The starting design is an antibody Fv modelled against the guanine nucleotide exchange domain-containing protein of Dictyostelium translation elongation factor EF1B beta/delta. It sits across a target helix and the neighbouring strands.

Target sequence: MHKTSVIFLISPATEETNIQDVEKNIKNIKMDGLTWGEFRKEPLTGKLSRLRALAVVDNKTSVDDLEEKINNMDLVQSVDIEAMSEI

Starting design: VH: EVQLVQSGAEVKKPGESLKISCKGSGYTFTNYAVGWVRQMPGKGLEWMGVINPRISYARYSPSFQGQVTISADKSISTAYLQWSSLKASDTAMYYCARGGEPGSEGYYYLYMDVWGKGTTVTVSS VL: QSVLTQPPSASGTPGQRVTISCSGSSSNIGPKGVYWYQQLPGTAPKLFIYRNDKRPSGVPDRFSGSKSGTSASLAISGLRSEDEADYYCAARLKDPVKYVFGTGTKVTVL

The two are predicted to dock like this:
């Protein structure tokens, strides 16, 4: 079975948003074929930070749908894909 | 010095293909989204879609899905908008814009802080 | 179809305050913030307001934005002739998820 690794870059809604709550909410996403991997907080310029999240998906999981689920969260300002590759 | 330089005006006939370009300079091209916006003569702005040029991952407005192709060549810092078969209704101004956010590297599609000057496309028999 | 509706026009005399509304069909017009663009005649749009009420560097402070639930507003205080332009709001809408521009407002300075 082919699997795809996806690295998401996730910006919290505000500078005051608790990034641990962002991570918790993302980890609660359940989709067939989705397994979450490592989450890492990355400081940015100023008071901003972002969350780097590894997802491993198979052919049952739509990457577009997963991205949109993350993007719809109130604690999330934006989500983007840094890398995507078959494994 | 951040700039988006768009290709020149085009005059085409229905059924012809077209690929217009948007070259970014003065910044790290792969750190920012590139969005495309259509403006038909005398009309408002329409968001067409956006590309992550680092991984060539494009997303489209439902109105434009299947109607155009958005692509990028990161080795020359250039994004493209392409039609396989133009229609008269494609006559419009087409803008590219860089999506980003102050103080952060990222791909925020509504923060379009740098715009190209636009490419006029005229499609007529 | 999800649309951000703006009045087609607004006008004022120099020094007046002009307010432009932006409303969506949902209960939360811009969960990721509302953005405003100015388009001077014959030119590309320029970002004037981001995340509801913030101004990029170089935008005059007489431009202000606000958002209340189902709608957003752009206000121009101390109206000047150079403010004559088209103004567009923009937002990301939920369900279906998409990025949209408003219908646009032509501001005329009398």
């Amino acid at each position: 079975m082919h699997k795809t690794s996806v690295i998401f870059l996730i910006s919290p809604a505000t500078e005051e948003t608790n990034i641990q709550d962002v991570e918790k909410n993302i980890k609660n996403i359940k989709m067939d074929g989705l397994t979450w991997g490592e989450f890492r907080k990355e400081p940015l310029t100023g008071k901003l930070s972002r969350l780097r999240a590894l997802a491993v998906v198979d052919n049952k999981t739509s990457v577009d749908d997963l991205e949109e689920k993350i993007n719809n969260m109130d604690l999330v300002q934006s989500v983007d894909i840094e890398a995507m590759s078959e494994i | 010095e951040v700039q988006l330089v768009q290709s020149g005006a085009e005059v085409k006939k229905p059924g012809e293909s077209l690929k217009i370009s948007c070259k970014g300079s003065g910044y790290t091209f792969t750190n920012y989204a590139v969005g495309w916006v259509r403006q038909m003569p005398g009309k408002g702005l329409e968001w067409m879609g956006v590309i992550n040029p680092r991984i060539s991952y494009a997303r489209y407005s439902p109105s434009f899905q299947g109607q155009v192709t958005i692509s990028a060549d990161k080795s020359i810092s250039t994004a493209y908008l392409q039609w396989s078969s133009l229609k008269a209704s494609d006559t419009a101004m087409y803008y590219c814009a860089r999506g980003g956010e102050p103080g952060s590297e990222g791909y925020y599609y509504l923060y379009m802080d740098v715009w190209g000057k636009g490419t006029t496309v005229t499609v007529s028999s | 179809q999800s649309v951000l509706t703006q009045p087609p026009s607004a006008s004022g005399t120099p020094g007046q305050r002009v307010t432009i509304s932006c409303s969506g069909s949902s209960s939360n017009i811009g969960p990721k913030g509302v953005y405003w663009y100015q388009q001077l005649p014959g030119t590309a749009p320029k970002l004037f307001i981001y995340r509801n009420d913030k101004r990029p560097s170089g935008v005059p402070d007489r431009f202000s934005g606000s958002k209340s639930g189902t709608s957003a507003s752009l206000a121009i205080s101390g109206l000047r002739s150079e403010d004559e332009a088209d103004y567009y709001c923009a937002a990301r809408l939920k369900d279906p998820v998409k990025y949209v521009f408003g219908t646009g407002t032509k501001v005329t300075v009398l």

The structures and all effects on binding are computed predictions, presumably reasonable but never measured. Binder residues carry H: or L: for the heavy or light chain and are numbered sequentially along each chain. Residues without a prefix belong to the target.

CDR-H2 lies along the strand from Asp80 to Ala83 and reaches helix residues Asp64 and Glu67. CDR-H3 meets Arg50, Gln77, Ser78 and Asp80. At the far end of the helix, L:Lys32 hydrogen-bonds to the backbone of Asn71, Met73 and Val76, while L:Arg92 forms a salt bridge with Glu68. Each step modifies the parent sequence, the best design up to that point.

Step 1 is L:V97T, at a CDR-L3 valine that only grazes Glu68. The variant is predicted to bind far worse, and it has no reliable pose. Threonine resembles valine in size but is more polar, and so slight a contact does not explain the loss.

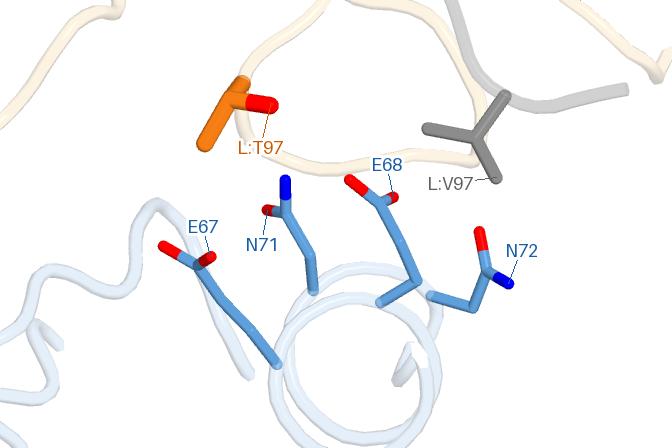
L:V97T on the parent's pose near Glu67, Glu68, Asn71 and Asn72, with the old side chain gray, the new one orange and target residues blue. Dashes in these pictures mark polar contacts in a single prediction; a bond that most other predictions lack is treated as absent in the text.

Step 2 combines H:Y57P, H:Y107L and L:K94R. H:Tyr57 hydrogen-bonds to Asp64 and rests on Ile81, H:Tyr107 lies against Asp80, and L:Lys94 brushes Asn72. Predicted affinity is much lower, with no dependable placement of the binder. Proline cannot replace the tyrosine's hydrogen bond and restricts the CDR-H2 backbone, although any of these changes could be responsible.

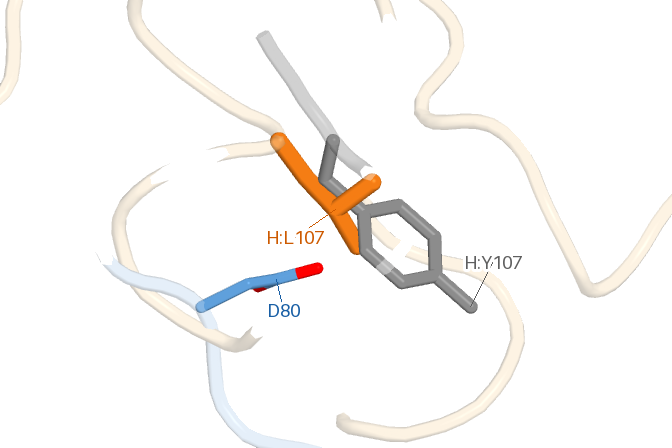
H:Y107L beside Asp80, laid onto the parent's pose.

Step 3 makes H:R54E in CDR-H2, where the arginine lies against Glu82 and hydrogen-bonds to its backbone. This design is predicted to bind much worse, and its position is uncertain. Charge reversal probably sets one carboxylate against another on an already acidic strand.

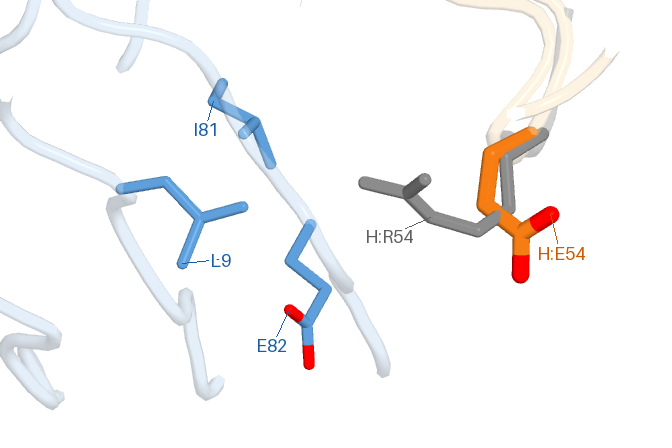
H:R54E near Leu9, Ile81 and Glu82, laid onto the parent's pose.

Step 4 pairs H:Y107F, which removes the hydroxyl from the ring against Asp80, with L:K94E, at the lysine just touching Asn72. Predicted affinity is far lower, and no trustworthy pose emerges. A new negative charge near Glu68 and Asp74 is a plausible cause, but loss of the hydroxyl cannot be excluded.

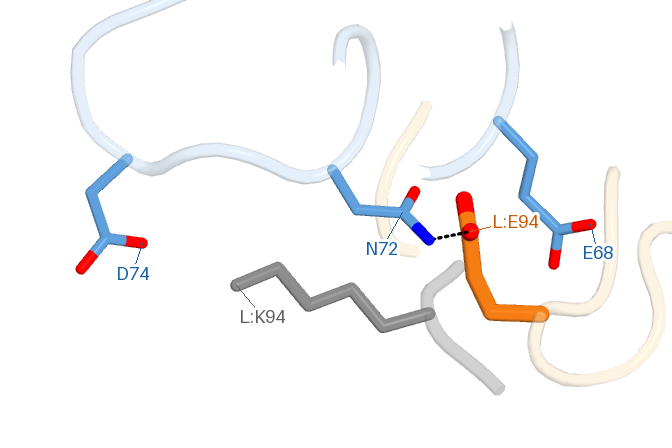
L:K94E with Glu68, Asn72 and Asp74.

Step 5 introduces H:Y57D, H:G103S and H:E105Y. H:Tyr57 contacts Asp64 and Ile81, H:Gly103 skims Thr45, and the backbone of H:Glu105 hydrogen-bonds to Arg50. The combination is predicted to bind far worse and cannot be placed with confidence. Aspartate at H:57 would face Asp64 and Glu67, so repulsion may contribute.

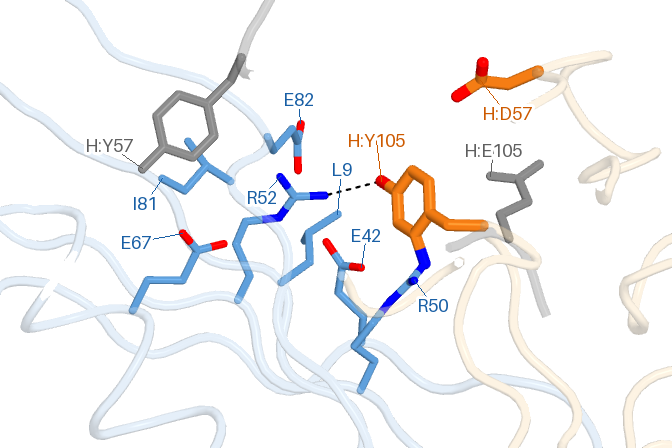
H:E105Y and H:Y57D with target residues including Arg50, Glu67 and Ile81.

Step 6 applies H:R54P, H:I55S and H:P102S. H:Arg54 engages Glu82, H:Ile55 covers Ile81 and Ala83, and H:Pro102 has no stable contact. Predicted affinity is much lower, and the pose is unresolved. The set removes a hydrogen-bond donor and a hydrophobic side chain from CDR-H2, either of which could loosen its hold on the strand.

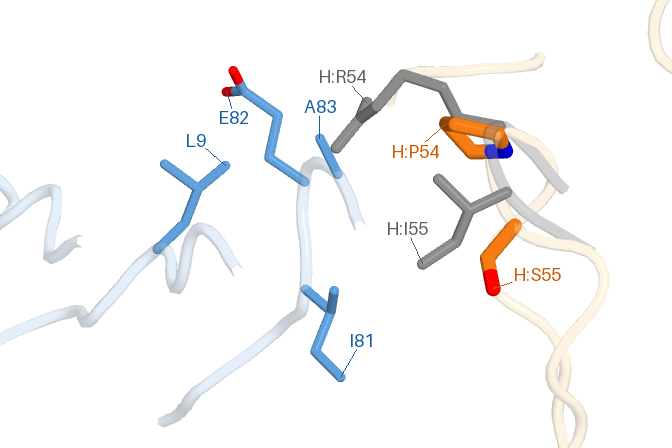
H:I55S and H:R54P near Ile81, Glu82 and Ala83, laid onto the parent's pose.

Step 7 is H:Y57R, replacing the tyrosine that bonds to Asp64 and rests on Ile81. The variant is predicted to bind better and becomes the parent sequence. H:Arg57 forms salt bridges with Asp64 and Glu67 while keeping the Ile81 contact. Arginine probably suits the site because its aliphatic stem covers the hydrophobic residue and its charged tip reaches the acidic helix. Elsewhere, H:Ile55 gains Met84, H:Tyr107 moves from Asp80 to Leu44, and H:Tyr108 moves from Gln77 and Ser78 to Asp80.

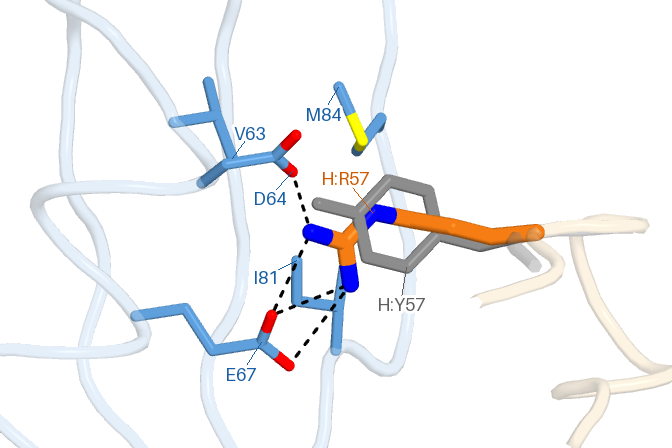
H:Y57R with Asp64, Glu67, Ile81 and Met84.

Step 8 combines H:I55V, H:Y107H and L:K32N. H:Ile55 covers Ile81, Ala83 and Met84, H:Tyr107 touches Leu44, and L:Lys32 bonds to the backbone at the helix end and contacts Gln77. Predicted affinity is far lower, with no reliable pose. All the replacements are shorter, and asparagine in particular may be unable to reach the carbonyls that accept lysine's hydrogen bonds. The individual effects are not separated.

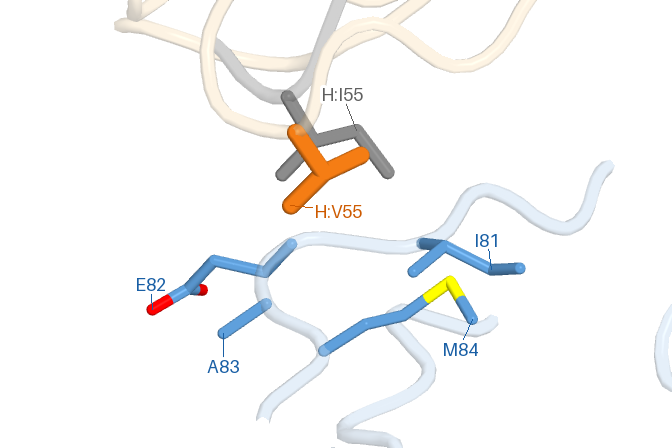
H:I55V with Ile81, Glu82, Ala83 and Met84.

Step 9 makes H:P102Y and H:Y108S in CDR-H3. The proline has no stable contact, and the tyrosine lies against Asp80. Predicted affinity is higher, so both changes enter the parent sequence. The pose shifts, with H:Tyr102 now against Asp80 and H:Ser108 making no lasting contact. The H:Gly103 backbone bonds to Asp80 and H:Arg59 gains a salt bridge with Asp64, while some contacts, including that of H:Tyr107 with Leu44, disappear. Relocating the ring may let the loop seat more favorably.

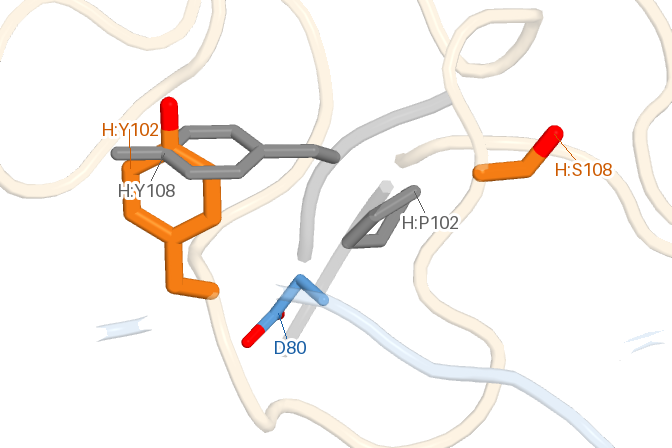
H:Y108S and H:P102Y around Asp80, with the old binder laid onto the new pose.

Step 10 introduces H:S104N, L:K94L and L:V97G. The H:Ser104 backbone bonds to Ser11, while L:Lys94 and L:Val97 now rest on Asn72 and Glu68, respectively. The design is predicted to bind much worse. In a shifted pose, H:Asn104 only grazes Leu44, L:Leu94 brushes Asn71 and Asn72, and L:Gly97 loses contact. The H:Arg59 bridge to Asp64 and the H:Gly103 bond to Asp80 also go, suggesting a disturbance across the interface.

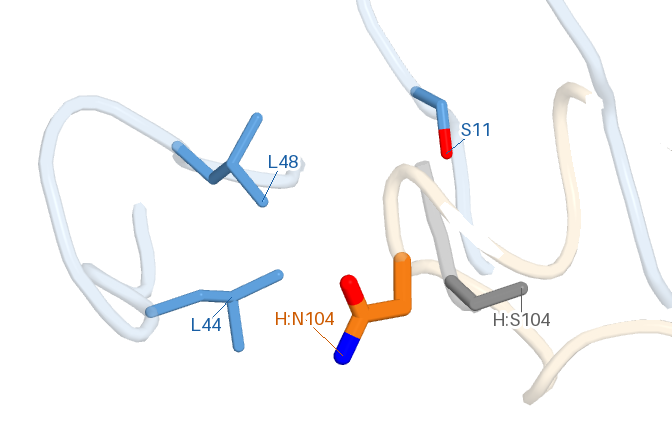
H:S104N with Ser11, Leu44 and Leu48.

Step 11 applies H:R54H, H:Y107Q and L:V97G. In this parent sequence H:Arg54 barely reaches Glu82, H:Tyr107 lies over Ser78 and Asp80, and L:Val97 rests on Glu68. Predicted affinity is far lower. H:His54 remains marginal, H:Gln107 only skims Ser78, and L:Gly97 has no stable partner. Lost packing at H:107 and L:97 is a likely contributor, which a new contact between H:Tyr102 and Leu9 does not appear to offset.

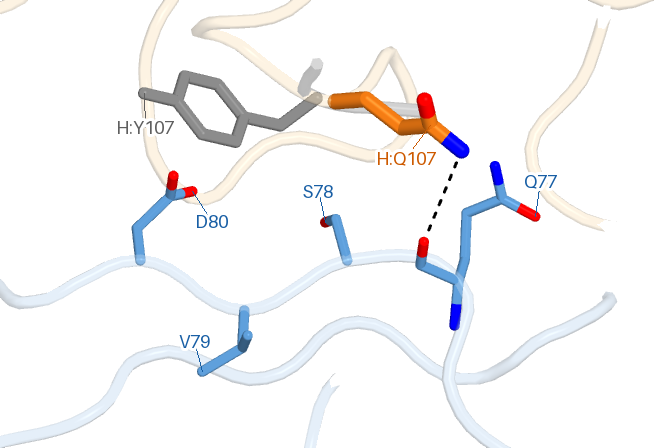
H:Y107Q with Gln77, Ser78, Val79 and Asp80.

Step 12 is H:Y109H, at a CDR-H3 tyrosine that now just touches Glu67. Predicted affinity is about the same, and the parent sequence is retained. H:His109 makes no stable contact. H:Tyr107 gains a hydrogen bond to Asn71 and the H:Ser104 backbone one to Ser78, while L:Val97 leaves Glu68. These small rearrangements may offset one another, and H:109 appears peripheral in this pose.

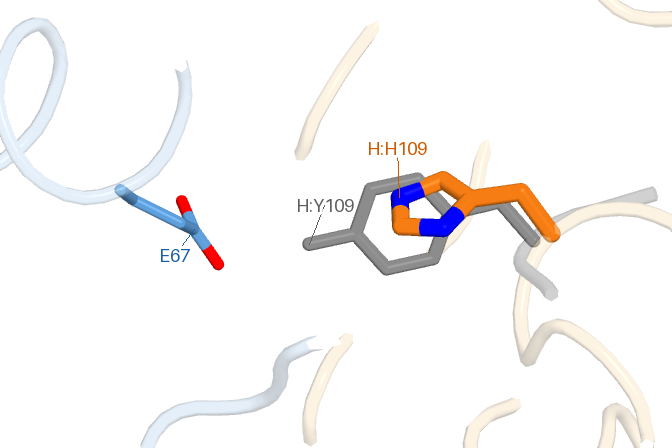
H:Y109H beside Glu67.

Step 13 makes H:G103D, at the glycine whose backbone bonds to Asp80. The variant is predicted to bind far worse. The pose moves, leaving H:Asp103 barely in contact with Thr45 and Leu48. H:Tyr102 loses Asp80, H:Ser104 loses Ser11, and L:Arg92 loses its bond to Asn72. Close approach to Asp80 probably leaves little room for a side chain, especially a negatively charged one.

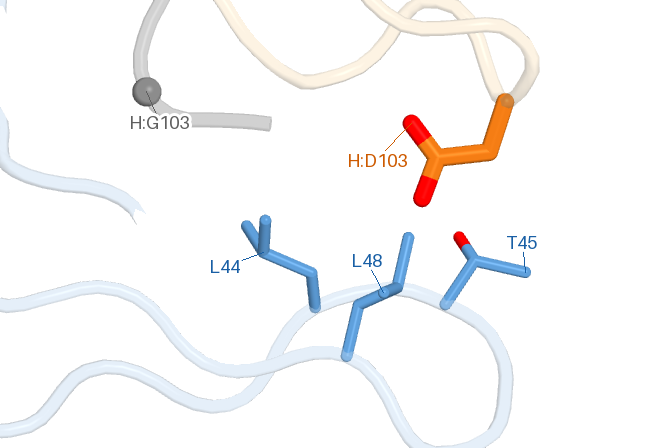
H:G103D with Leu44, Thr45 and Leu48, with the old binder laid onto the new pose.

Step 14 combines H:G106D, H:Y109F and L:R92G. H:Gly106 grazes Gln77, H:Tyr109 grazes Glu67, and L:Arg92 rests on Asn71 and bonds to Asn72. Predicted affinity is lower, and the changes are dropped. None of the new residues holds a stable contact, although H:Tyr107 and L:Lys94 gain hydrogen bonds. Since H:109 tolerates histidine, the lost arginine or the added aspartate seems the likelier cause.

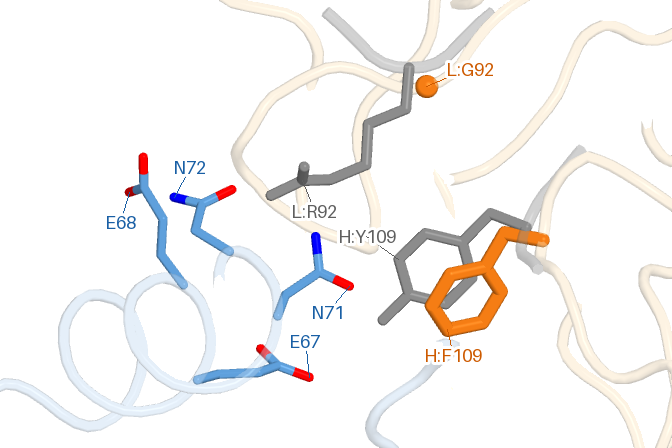
L:R92G and H:Y109F with Glu67, Glu68, Asn71 and Asn72.

Step 15 introduces H:R59K, H:Y102F and H:S104V. H:Arg59 forms salt bridges with Asp64 and Glu67, H:Tyr102 lies against Asp80, and the H:Ser104 backbone bonds to Ser11. This set is predicted to bind better and is carried forward. H:Lys59 keeps only the Glu67 bridge. H:Phe102 stays on Asp80 and adds a backbone bond to Arg50, H:Val104 meets Leu44, and the L:Lys32 backbone bonds to Gln77. Hydrophobic contact with Leu44 may help, but no change is tested alone.

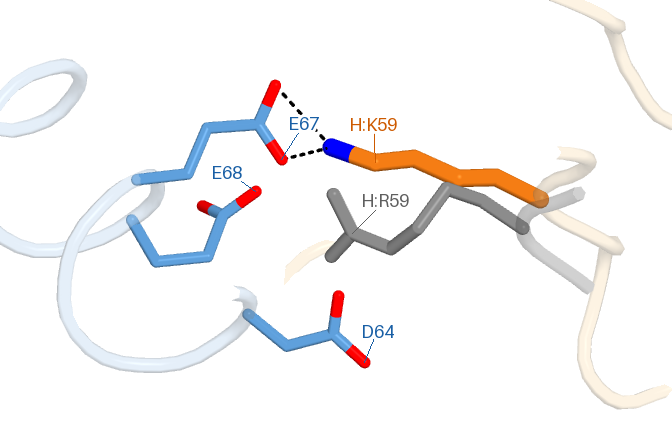
H:R59K with Asp64, Glu67 and Glu68.

Step 16 pairs H:F102I with H:E105R. The phenylalanine contacts Asp80 and Arg50, whereas the glutamate only brushes Ser11 and Leu48. Predicted affinity is essentially unchanged, so the parent sequence stays. H:Ile102 still lies against Asp80, and the backbone bond to Arg50 passes to H:Gly103. H:Arg105 merely skims Ser11, Leu48 and Gln77. The result suggests that H:102 need not be aromatic and that neither charge at H:105 finds a firm partner.

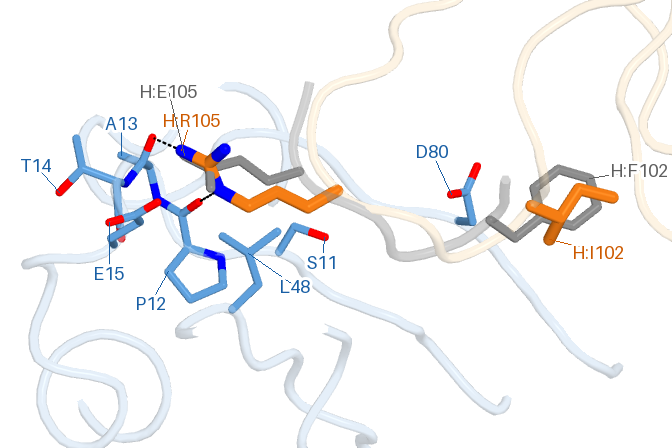
H:E105R and H:F102I with target residues including Ser11, Leu48 and Asp80.

Step 17 makes H:E105W and H:S108A. H:Glu105 lightly touches Ser11 and Leu48, and H:Ser108 now hydrogen-bonds to Asp80. Predicted affinity is higher, and the pair joins the parent sequence. H:Trp105 bonds to the Pro12 backbone and lies against Pro12, Ala13, Thr14, Glu15, Leu48 and Gln77. H:Ala108 barely reaches Asp80, and H:Gly103 takes over the Arg50 bond from H:Phe102. The broad indole, with its NH donor, probably fills a site that glutamate leaves open, although the alanine may also contribute.

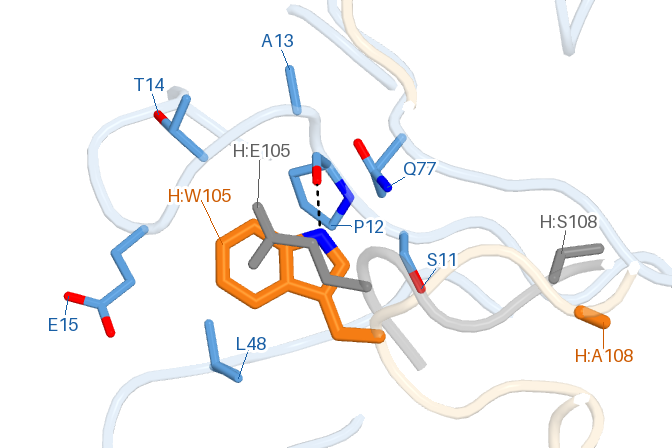
H:E105W and H:S108A with Ser11 through Glu15, Leu48 and Gln77.

Step 18 applies H:R54I and H:R57I. H:Arg54 now forms a salt bridge with Glu82, and H:Arg57 pairs with Asp64 and Glu67 while resting on Ile81. The variant is predicted to bind far worse and is not kept. H:Ile54 only grazes Ile81 and Glu82, and H:Ile57 contacts Met84. Hydrophobic contact apparently cannot replace charge pairing on this acidic surface.

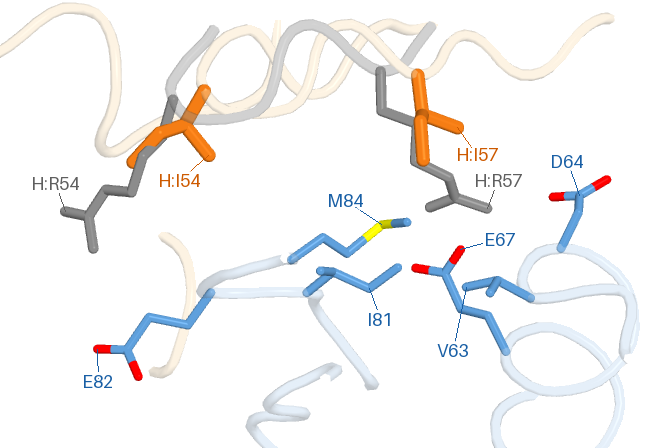
H:R57I and H:R54I with Asp64, Glu67, Ile81, Glu82 and Met84.

The best design overall comes from step 17. It differs from the start by H:Y57R, H:R59K, H:P102F, H:S104V, H:E105W and H:Y108A, with the light chain unchanged. It is predicted to bind far better than the starting design, and its interface is modelled with confidence.

Final design: VH: EVQLVQSGAEVKKPGESLKISCKGSGYTFTNYAVGWVRQMPGKGLEWMGVINPRISRAKYSPSFQGQVTISADKSISTAYLQWSSLKASDTAMYYCARGGEFGVWGYAYLYMDVWGKGTTVTVSS VL: QSVLTQPPSASGTPGQRVTISCSGSSSNIGPKGVYWYQQLPGTAPKLFIYRNDKRPSGVPDRFSGSKSGTSASLAISGLRSEDEADYYCAARLKDPVKYVFGTGTKVTVL

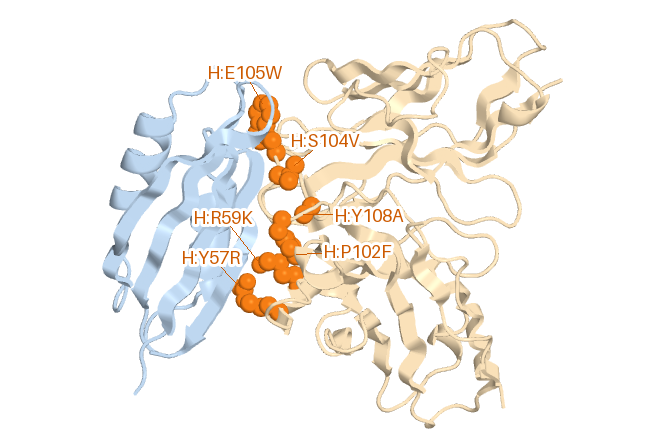
The final complex, with the target pale blue, the binder pale orange and side chains that differ from the start as orange spheres.

For this target, the predictions favor long, positively charged side chains in CDR-H2, with H:Arg54 facing Glu82, H:Arg57 facing Asp64 and Glu67, and H:Lys59 facing Glu67. Among them, hydrophobic H:Ile55 covers Ile81, Ala83 and Met84, and H:Asn52 bonds to the Ile81 backbone. In CDR-H3 they favor a bulky nonpolar residue at H:102 together with a small one at H:108, and tryptophan at H:105 against the Pro12 to Glu15 segment. Glycines at H:103 and H:106 bring the backbone to Arg50, Asp80 and Ser78, while H:Tyr107 engages Asn71 and Ser78. On the light chain, L:Lys32 and L:Arg92 supply long hydrogen-bond donors to the helix end.

The predictions disfavor acidic residues at H:54 and H:103, removal of the CDR-H2 positive charges, and threonine at L:97, the last seen only in the starting design. Variants that shorten H:Ile55, H:Tyr107, L:Lys32 or L:Arg92 also have lower predicted affinity, though these changes are tested only in combinations.